A lone tyrosine stands out at this site, the only aromatic side chain among glycines, aspartates and other mostly small residues. It belongs to our target, a peptidase M10 serralysin C-terminal domain-containing protein from the Telluria group, and we approach it with a 64-residue minibinder.

Here is the target: MADALDGGAGNDTIYGGNGNDTITGGAGSDALNGGSGNDAFRFVNFNQGADNISDFISKTDVIQVLGTGFGLQAGNAVILRTGSSTPATSGTDPQFLYNTTSGALYFDQDGEGTAHDAVQILTLIGQKTLVASDIVVVEM

And the starting binder: RVFRFDGDSPRASPGIILDSLIPFYEDGKLKVKFIFRDEYGDLKTIIKEVTERQLREIIREAFA

Predicted complex (target, then binder):
Amino acid sequence: MADALDGGAGNDTIYGGNGNDTITGGAGSDALNGGSGNDAFRFVNFNQGADNISDFISKTDVIQVLGTGFGLQAGNAVILRTGSSTPATSGTDPQFLYNTTSGALYFDQDGEGTAHDAVQILTLIGQKTLVASDIVVVEM
Amino acid sequence: RVFRFDGDSPRASPGIILDSLIPFYEDGKLKVKFIFRDEYGDLKTIIKEVTERQLREIIREAFA
């Protein structure tokens, strides 16, 4: 059972419940809970506020990012850097930065030398594991 | 069913039907709980903070 939910603008709370859900919080700072099943948390771009995800499970749930909104090509693996403090960027390619202590995930569209350009897109609540394969680039 | 009010509309895939609208206050803020039901009977929820004007529009659209 796969469902798509979109909160639209505003600070929304979304519960997906049972089934494999695709959840878009939309603009604003949203609180997202996928519920049971394999859930996708979808981000149209990186400039629409940062969302909290309360129940993310690595290798079960995914973070979907639209290629056009992030300047990435669908089907390509993402660059993810991880650390107990927010990692420094390396290189000039688009990359994700994950702070395992805070759960904050940032996106930096042009990498090194532009650290003030990294934008927080979400927080995984509860010190959740995140690996690069959990982040998938999709078309639309 | 699509609900429109200034600035924001929650949306769900075709086949997911709005089941209930429950306005309530939480921490001094006016909110609406949109309860959707999919074709299998499973419930999905979107809770949105709204203004009084937005709530009036939601109610008007629900009776349209």
């Amino acid at each position: 059972m796969a469902d798509a939910l979109d909160g639209g603008a505003g600070n929304d709370t979304i519960y997906g419940g049972n089934g494999n859900d695709t959840i878009t919080g939309g603009a604003g700072s949203d609180a997202l809970n996928g519920g049971s099943g394999n859930d996708a948390f979808r981000f149209v771009n990186f400039n629409q506020g940062a969302d909290n995800i309360s129940d993310f499970i690595s290798k079960t749930d995914v973070i979907q990012v639209l290629g056009t909104g992030f300047g990435l090509q669908a089907g390509n693996a993402v660059i993810l850097r991880t650390g107990s403090s927010t990692p420094a960027t390396s290189g000039t390619d688009p990359q994700f930065l994950y702070n395992t202590t805070s759960g904050a995930l940032y996106f930096d569209q042009d990498g090194e030398g532009t650290a003030h350009d990294a934008v927080q897109i979400l927080t995984l609540i509860g010190q959740k594991t995140l690996v690069a394969s959990d982040i998938v680039v999709v078309e639309m | 069913r699509v609900f429109r009010f200034d600035g924001d509309s929650p949306r769900a895939s075709p086949g997911i039907i709005l089941d209930s609208l429950i306005p309530f206050y939480e921490d001094g803020k006016l909110k609406v709980k949109f309860i959707f039901r999919d074709e299998y009977g499973d419930l999905k929820t979107i809770i949105k903070e709204v203004t009084e004007r937005q709530l009036r529009e939601i109610i008007r659209e629900a009776f349209a």

Every structure and outcome you will meet is a computational prediction, and none comes from an assay.

The binder lays one strand alongside the target's Thr13 and Tyr15, and a second stretch of backbone alongside its Ala4 and Asp6. Each round makes a swap or two in the parent, meaning the best design so far.

## Round 1

We begin with Leu43Phe + Lys44Gln. The binder's Leu43 only brushes the target's Gly16 and Gly17. Lys44 is busier, forming salt bridges with Asp3 and Asp21, hydrogen bonding to the backbone of Gly16 and Asn18, and resting against Leu5.

The variant is a poorer predicted binder, and we keep the parent. No reliable bound pose emerges. Losing a positive charge between two aspartates is the likely cause, though the phenylalanine may contribute.

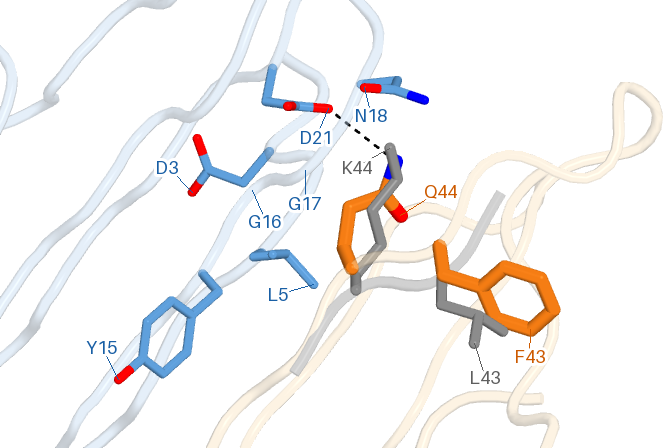
Leu43Phe + Lys44Gln near the target's Asp3, Gly16, Gly17 and Asp21, with old side chains gray, new ones orange and target residues blue. Throughout, dashed lines are the polar contacts of just the one model drawn; the discussion ignores those that don't recur across predictions.

## Round 2

Next comes Ile47Leu. The binder's Ile47 pairs its backbone with the target's Thr13 and packs against that residue.

Predicted binding is essentially unchanged, so the parent stays. Leucine makes the same contacts, as we might expect when the hydrogen bonding comes from the main chain.

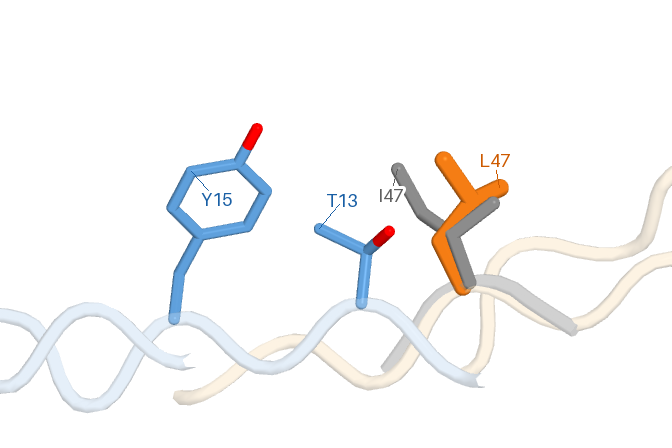
Ile47Leu beside the target's Thr13 and Tyr15.

## Round 3

Now consider Ala12Val, at a binder alanine that hardly reaches the target's Ala4 and Leu5.

This swap is predicted to boost binding, and it gives us a new parent. Valine packs against Leu5, its extra methyl groups probably closing a gap beside one of the site's few hydrophobic side chains.

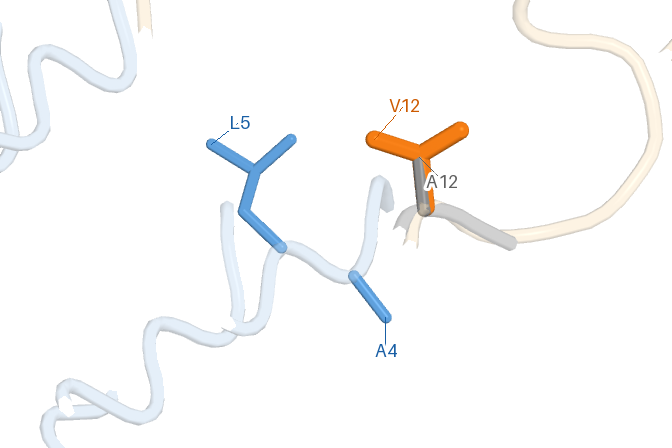
Ala12Val with the target's Ala4 and Leu5.

## Round 4

Here we have Arg11Lys + Ile47Leu. Both binder residues make backbone hydrogen bonds, Arg11 with the target's Asp6 and Ile47 with Thr13, against which it also packs.

By the score, the pair is inferior, and we drop it. Those contacts all survive, and the binder's Asp38 now lies against the target's Asp3. Since Ile47Leu was harmless alone, suspicion falls on Arg11Lys, but the contacts offer no clear explanation.

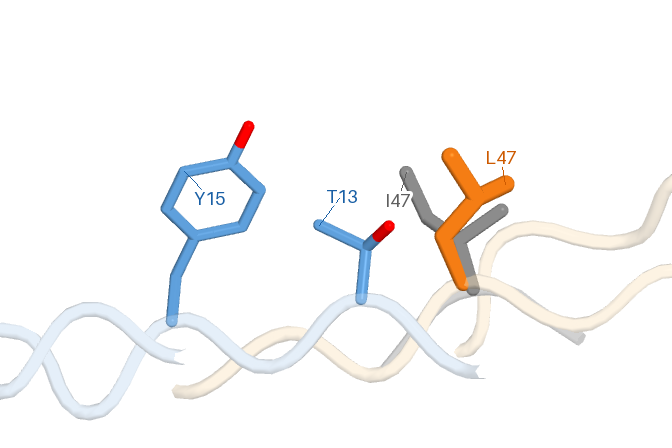
Ile47Leu, one of this round's swaps, near the target's Thr13 and Tyr15.

## Round 5

Take Asp38Arg + Thr45Ile. The binder's Asp38 sits close to a like charge, the target's Asp3, while Thr45 pairs its backbone with Tyr15 and leans on that tyrosine.

The result is level with the parent by the score, and is not kept. Arg38 forms a salt bridge with Asp3 and touches Met1, Ile45 preserves the Tyr15 contacts, and the binder's Asp8 gains a hydrogen bond to Ala9's backbone. An attractive new charge pair need not bring a net gain.

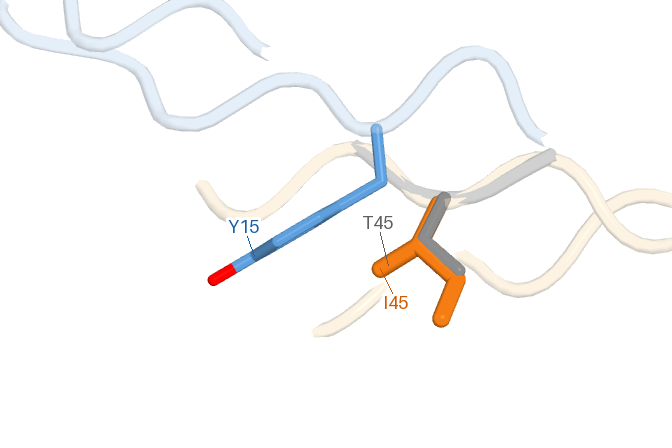
Thr45Ile against the target's Tyr15.

## Round 6

We turn to two binder loops with Ile16Leu + Tyr40Asp. Ile16 rests on the target's Asp3, and Tyr40 on its Met1.

Together they make a better predicted binder, and both go forward. Leu16 still packs against Asp3, while Asp40 has no lasting contact with the target. The contacts do not account for the gain, and we cannot credit either swap alone.

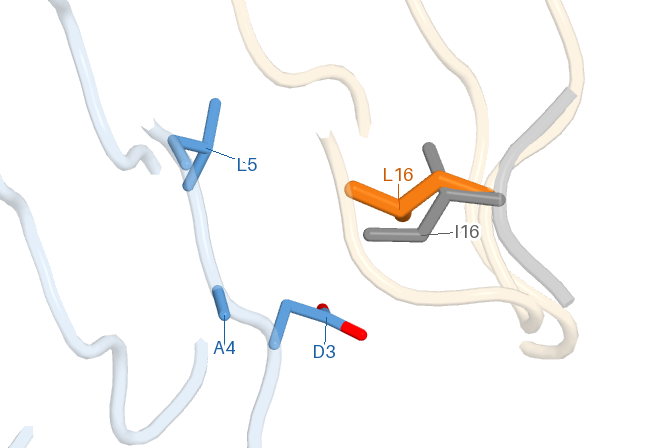
Ile16Leu near the target's Asp3, Ala4 and Leu5.

## Round 7

Ile47Val shortens the binder side chain that lies against the target's Thr13.

The score scarcely moves, and we keep isoleucine. Valine gives up the packing but holds the backbone pairing, suggesting that this side-chain contact contributes little.

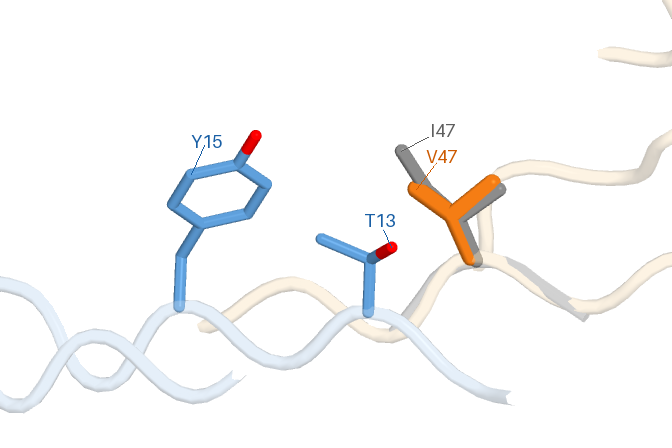
Ile47Val alongside the target's Thr13 and Tyr15.

## Round 8

With Leu16Phe, a ring replaces the binder leucine that rests on the target's Asp3.

The swap is predicted to diminish binding, so leucine stays. Phe16 still touches Asp3, but the binder's Ser13 stops packing against Ala4, and its Asp42 loses a hydrogen bond to Asn18. Perhaps the bulkier ring nudges its neighbours out of place.

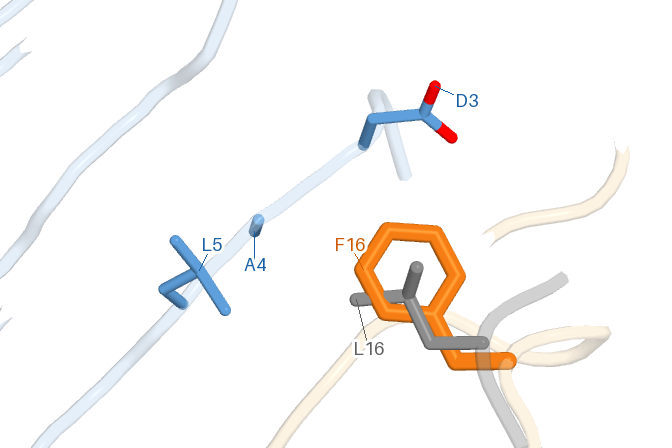
Leu16Phe with the target's Asp3, Ala4 and Leu5.

## Round 9

Our next pair is Gly7Ala + Lys44Tyr. The binder's Gly7 shares a backbone hydrogen bond with the target's Ala9, and Lys44 bridges Asp3 and Asp21.

This is a far poorer predicted binder, and we discard it. Ala7 keeps its bond. Tyr44 hydrogen bonds to Asp3 and packs in the same area, but the salt bridges and the bonds to Gly16 and Asn18 vanish, as does the packing of the binder's Ser13 on Ala4. A neutral ring probably cannot replace lysine's ammonium group, although Gly7Ala may add to the cost.

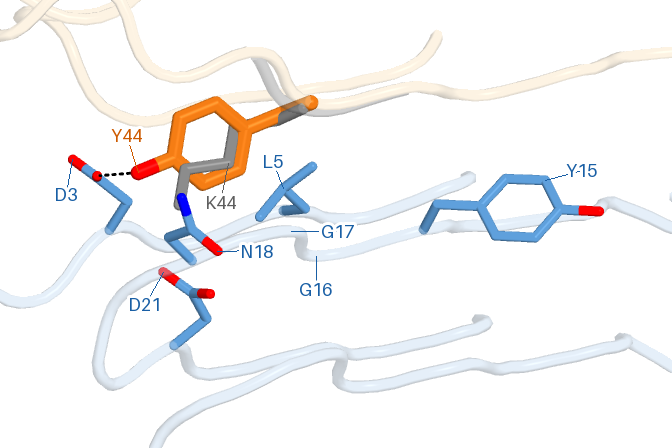
Lys44Tyr among the target's Asp3, Leu5, Gly16, Asn18 and Asp21.

## Round 10

Val12Arg puts a long, charged side chain where the binder's valine packs against the target's Leu5.

Arginine is inferior by the score, and valine remains. The new residue finds no stable partner. The site is acidic overall, but this spot seems to favor compact hydrophobic packing.

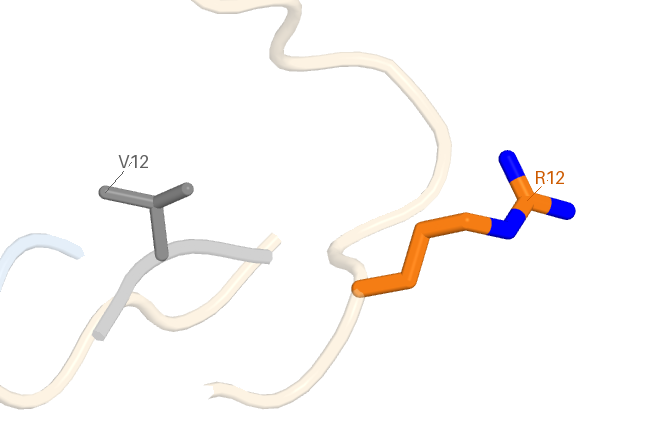
Val12Arg, with the old binder laid onto the new pose and no target residue near enough to draw.

## Round 11

Now we try Pro10Val + Glu49Pro. The binder's Pro10 grazes the target's Asp6 and Gly7, and Glu49 has no consistent contact.

The combination is superior by the score and becomes the parent. Val10 remains peripheral, Pro49 packs against Asn11, and the binder's Leu16 now reaches Leu5. Added packing may help, as may shedding a negative charge near an acidic target, but the swaps are not separated.

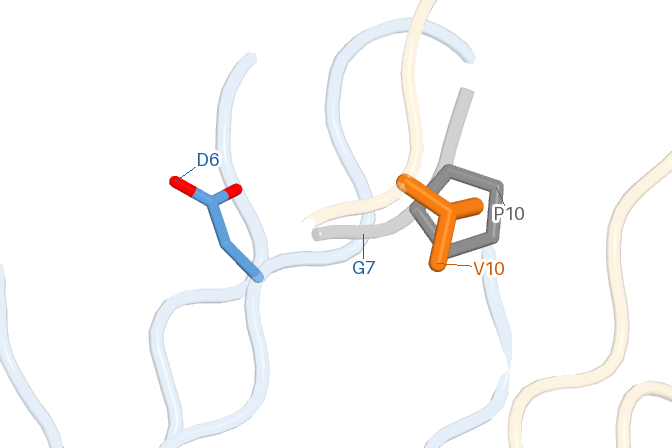
Pro10Val by the target's Asp6 and Gly7.

## Round 12

Then comes Ser13Val + Lys48Leu. The binder's Ser13 packs against the target's Ala4 and hydrogen bonds to its backbone through both main chain and side chain. Lys48 forms a salt bridge with Asp12 and bonds to the backbone of Gly7 and Ala9.

Predicted binding diminishes sharply, so we hold on to the parent. The variant has no trustworthy pose. Neither new side chain can hydrogen bond, and either loss could be responsible.

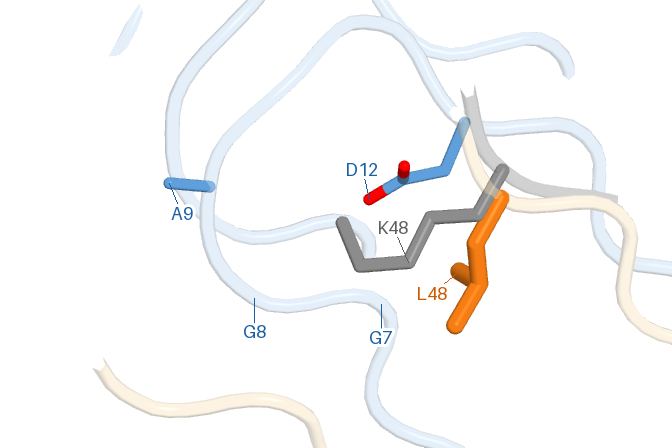
Lys48Leu near the target's Gly7, Ala9 and Asp12.

## Round 13

Asp8Gln + Lys48Gln changes two binder residues facing the same target loop. Asp8 packs against Ala9 and bonds to its backbone, while Lys48 ties Gly7 and Ala9 to Asp12.

The pair is far inferior by the score and is set aside. Gln8 only skims Ala9, and the binder's Leu16 slips off Leu5. Gln48 hydrogen bonds to Ala9 and Asp12, but lacks the salt bridge and the Gly7 bond. Polarity alone may be insufficient here, though the loss at position 8 could matter too.

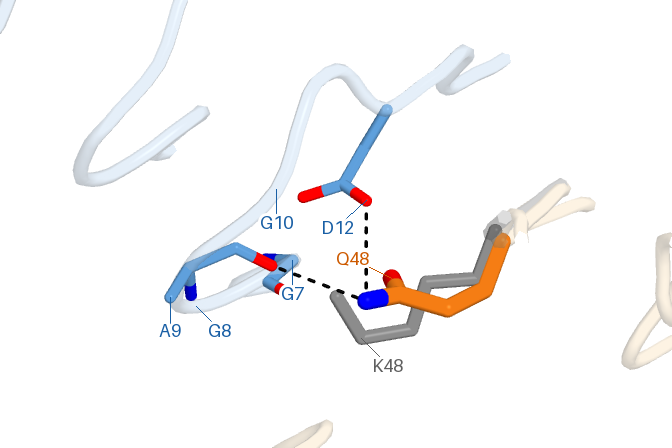
Lys48Gln facing the target's Gly7, Ala9 and Asp12.

## Round 14

In Ser13Ala + Lys44Asp, we remove the binder hydroxyl that bonds to the target's Ala4 and reverse the charge that bridges Asp3 and Asp21.

We get a much poorer predicted binder and leave it behind. No convincing complex forms. A carboxylate between two aspartates should be repelled, which fits the other variants lacking Lys44, but the serine's share remains unknown.

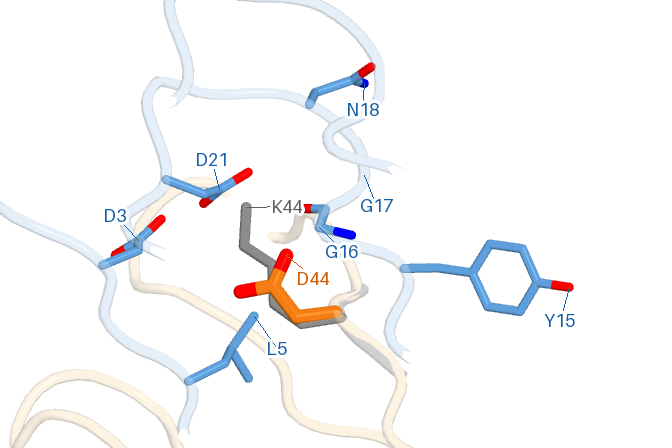
Lys44Asp with the target's Asp3, Gly16, Asn18 and Asp21.

## Round 15

Consider Leu16Asn + Thr45Ile. The binder's Leu16 packs against the target's Asp3 and Leu5, and Thr45 lies along Tyr15.

These swaps are predicted to diminish binding, and neither is kept. Asn16 trades its packing for a hydrogen bond to Asp3, which the binder's Ser13 now also bonds to and touches. Ile45 retains the Tyr15 contacts, as in round 5, so lost hydrophobic packing at position 16 is the likelier cause.

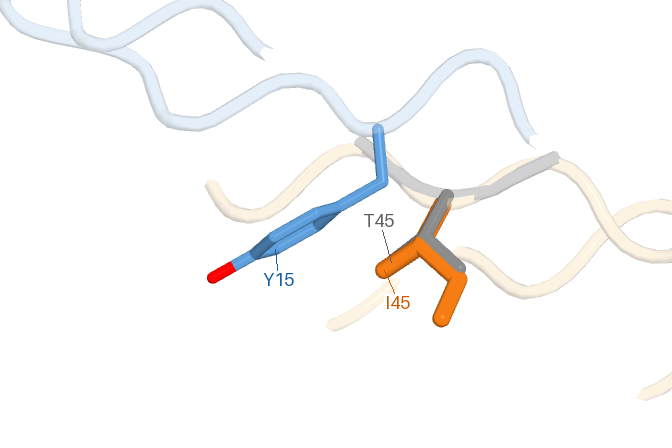
Thr45Ile beside the target's Tyr15.

## Round 16

Asp38Asn revisits the binder aspartate that sits near the target's Asp3.

The amide makes a better predicted binder, and we carry it forward. Asn38 hydrogen bonds to Asp3, although the binder's Leu16 loses touch with Leu5. Replacing repulsion with a hydrogen bond at nearly the same size plausibly explains the gain. Arginine also removed the repulsion, without a net benefit, but it is much longer and came with another swap in an earlier parent.

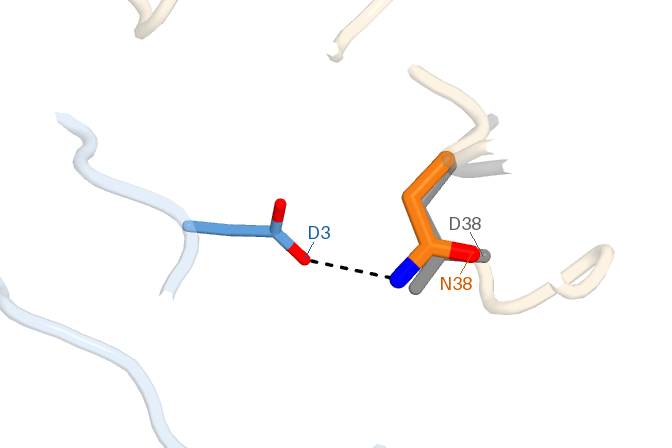
Asp38Asn next to the target's Asp3.

## Round 17

Thr45Leu alters the binder residue that pairs with and leans on the target's Tyr15.

It is neither superior nor inferior by the score, so threonine stays. Leucine keeps both interactions, and the binder's Leu16 regains Leu5. The backbone pairing seems to matter more than which of these side chains meets the ring.

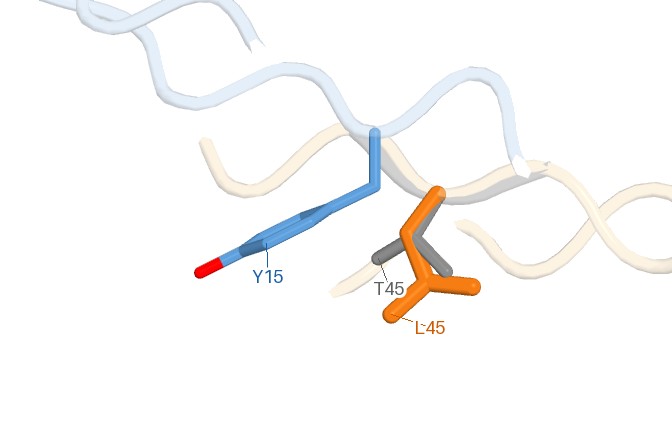
Thr45Leu against the target's Tyr15.

## Round 18

Now for Asp8Asn + Glu39Lys. The binder's Asp8 bonds to and packs against the target's Ala9, while Glu39 is just within reach of Met1.

The variant is a comparable predicted binder, and the parent stands. Asn8 reproduces the Ala9 contacts, and Lys39 finds no regular partner. Extra positive charge apparently does little without somewhere specific to go.

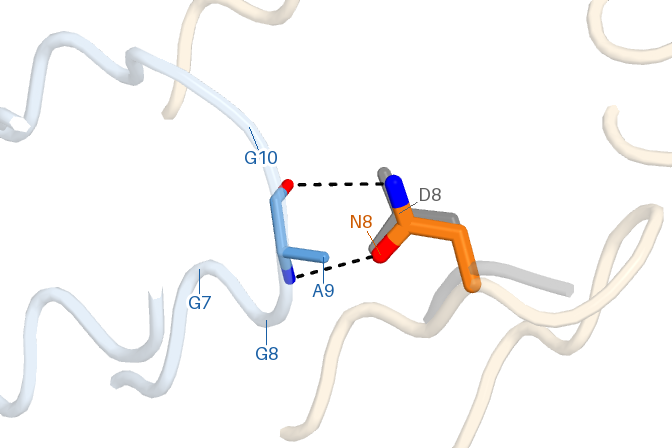
Asp8Asn by the target's Gly7, Gly8, Ala9 and Gly10.

## Round 19

Here the swaps are Ser20Ala + Thr45Leu. The binder's Ser20 has no persistent target contact, and Thr45 runs along the target's Tyr15.

Predicted binding holds steady, and we adopt neither swap. Ala20 stays out of the interface and Leu45 keeps the Tyr15 contacts, consistent with both positions tolerating these changes.

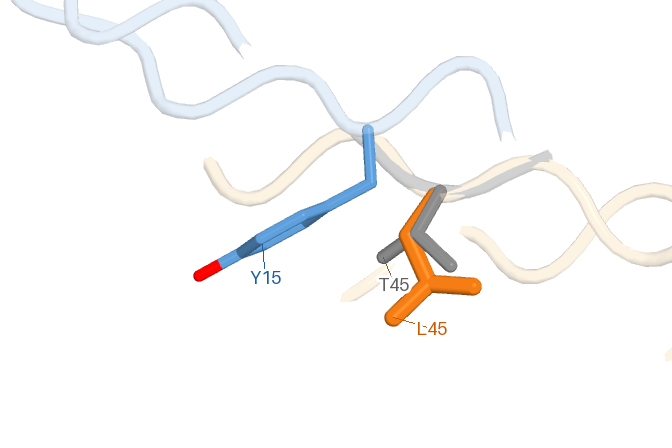
Thr45Leu alongside the target's Tyr15.

## What this target wants

The best design overall is the parent from round 16, carrying Pro10Val + Ala12Val + Ile16Leu + Asp38Asn + Tyr40Asp + Glu49Pro. It is a far better predicted binder than the start, and its interface is modelled with confidence.

Its sequence is: RVFRFDGDSVRVSPGLILDSLIPFYEDGKLKVKFIFRNEDGDLKTIIKPVTERQLREIIREAFA

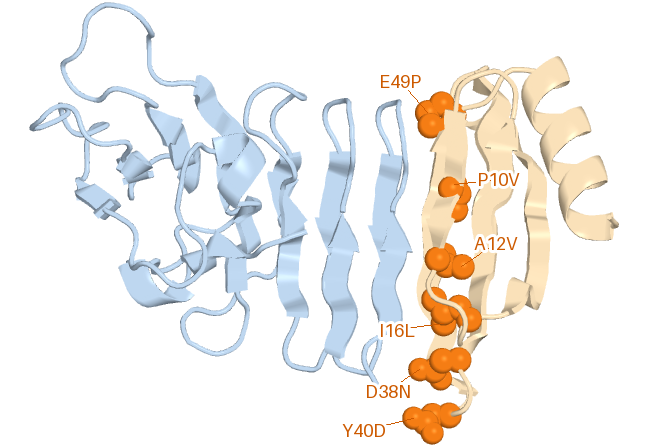
The whole final complex, with the target pale blue, the binder pale orange and side chains that differ from the start as orange spheres.

The predictions favor a framework of backbone hydrogen bonds, joining binder positions 11, 13, 45 and 47 to the target's Asp6, Ala4, Tyr15 and Thr13. Within it, position 45 accepts threonine or leucine, and position 47 isoleucine, leucine or valine, while arginine looks the safer choice at 11.

They also favor lysines at binder positions 44 and 48, the first between the target's Asp3 and Asp21 and the second at Asp12, each also bonding to loop backbone. Every variant lacking either one is a poorer predicted binder, though each carries a second swap. The same caution applies to keeping the binder's Ser13 against Ala4.

Around these anchors, the preferred binder residues are a compact valine at 12 for the target's Leu5, a leucine at 16, a neutral asparagine at 38 for Asp3, and aspartate or asparagine at 8 for Ala9. The predictions argue against arginine at 12, a bulky ring or polar amide at 16, and negative charge facing Asp3. Above all, they favor positive charge placed precisely where the target's aspartates and backbone can receive it.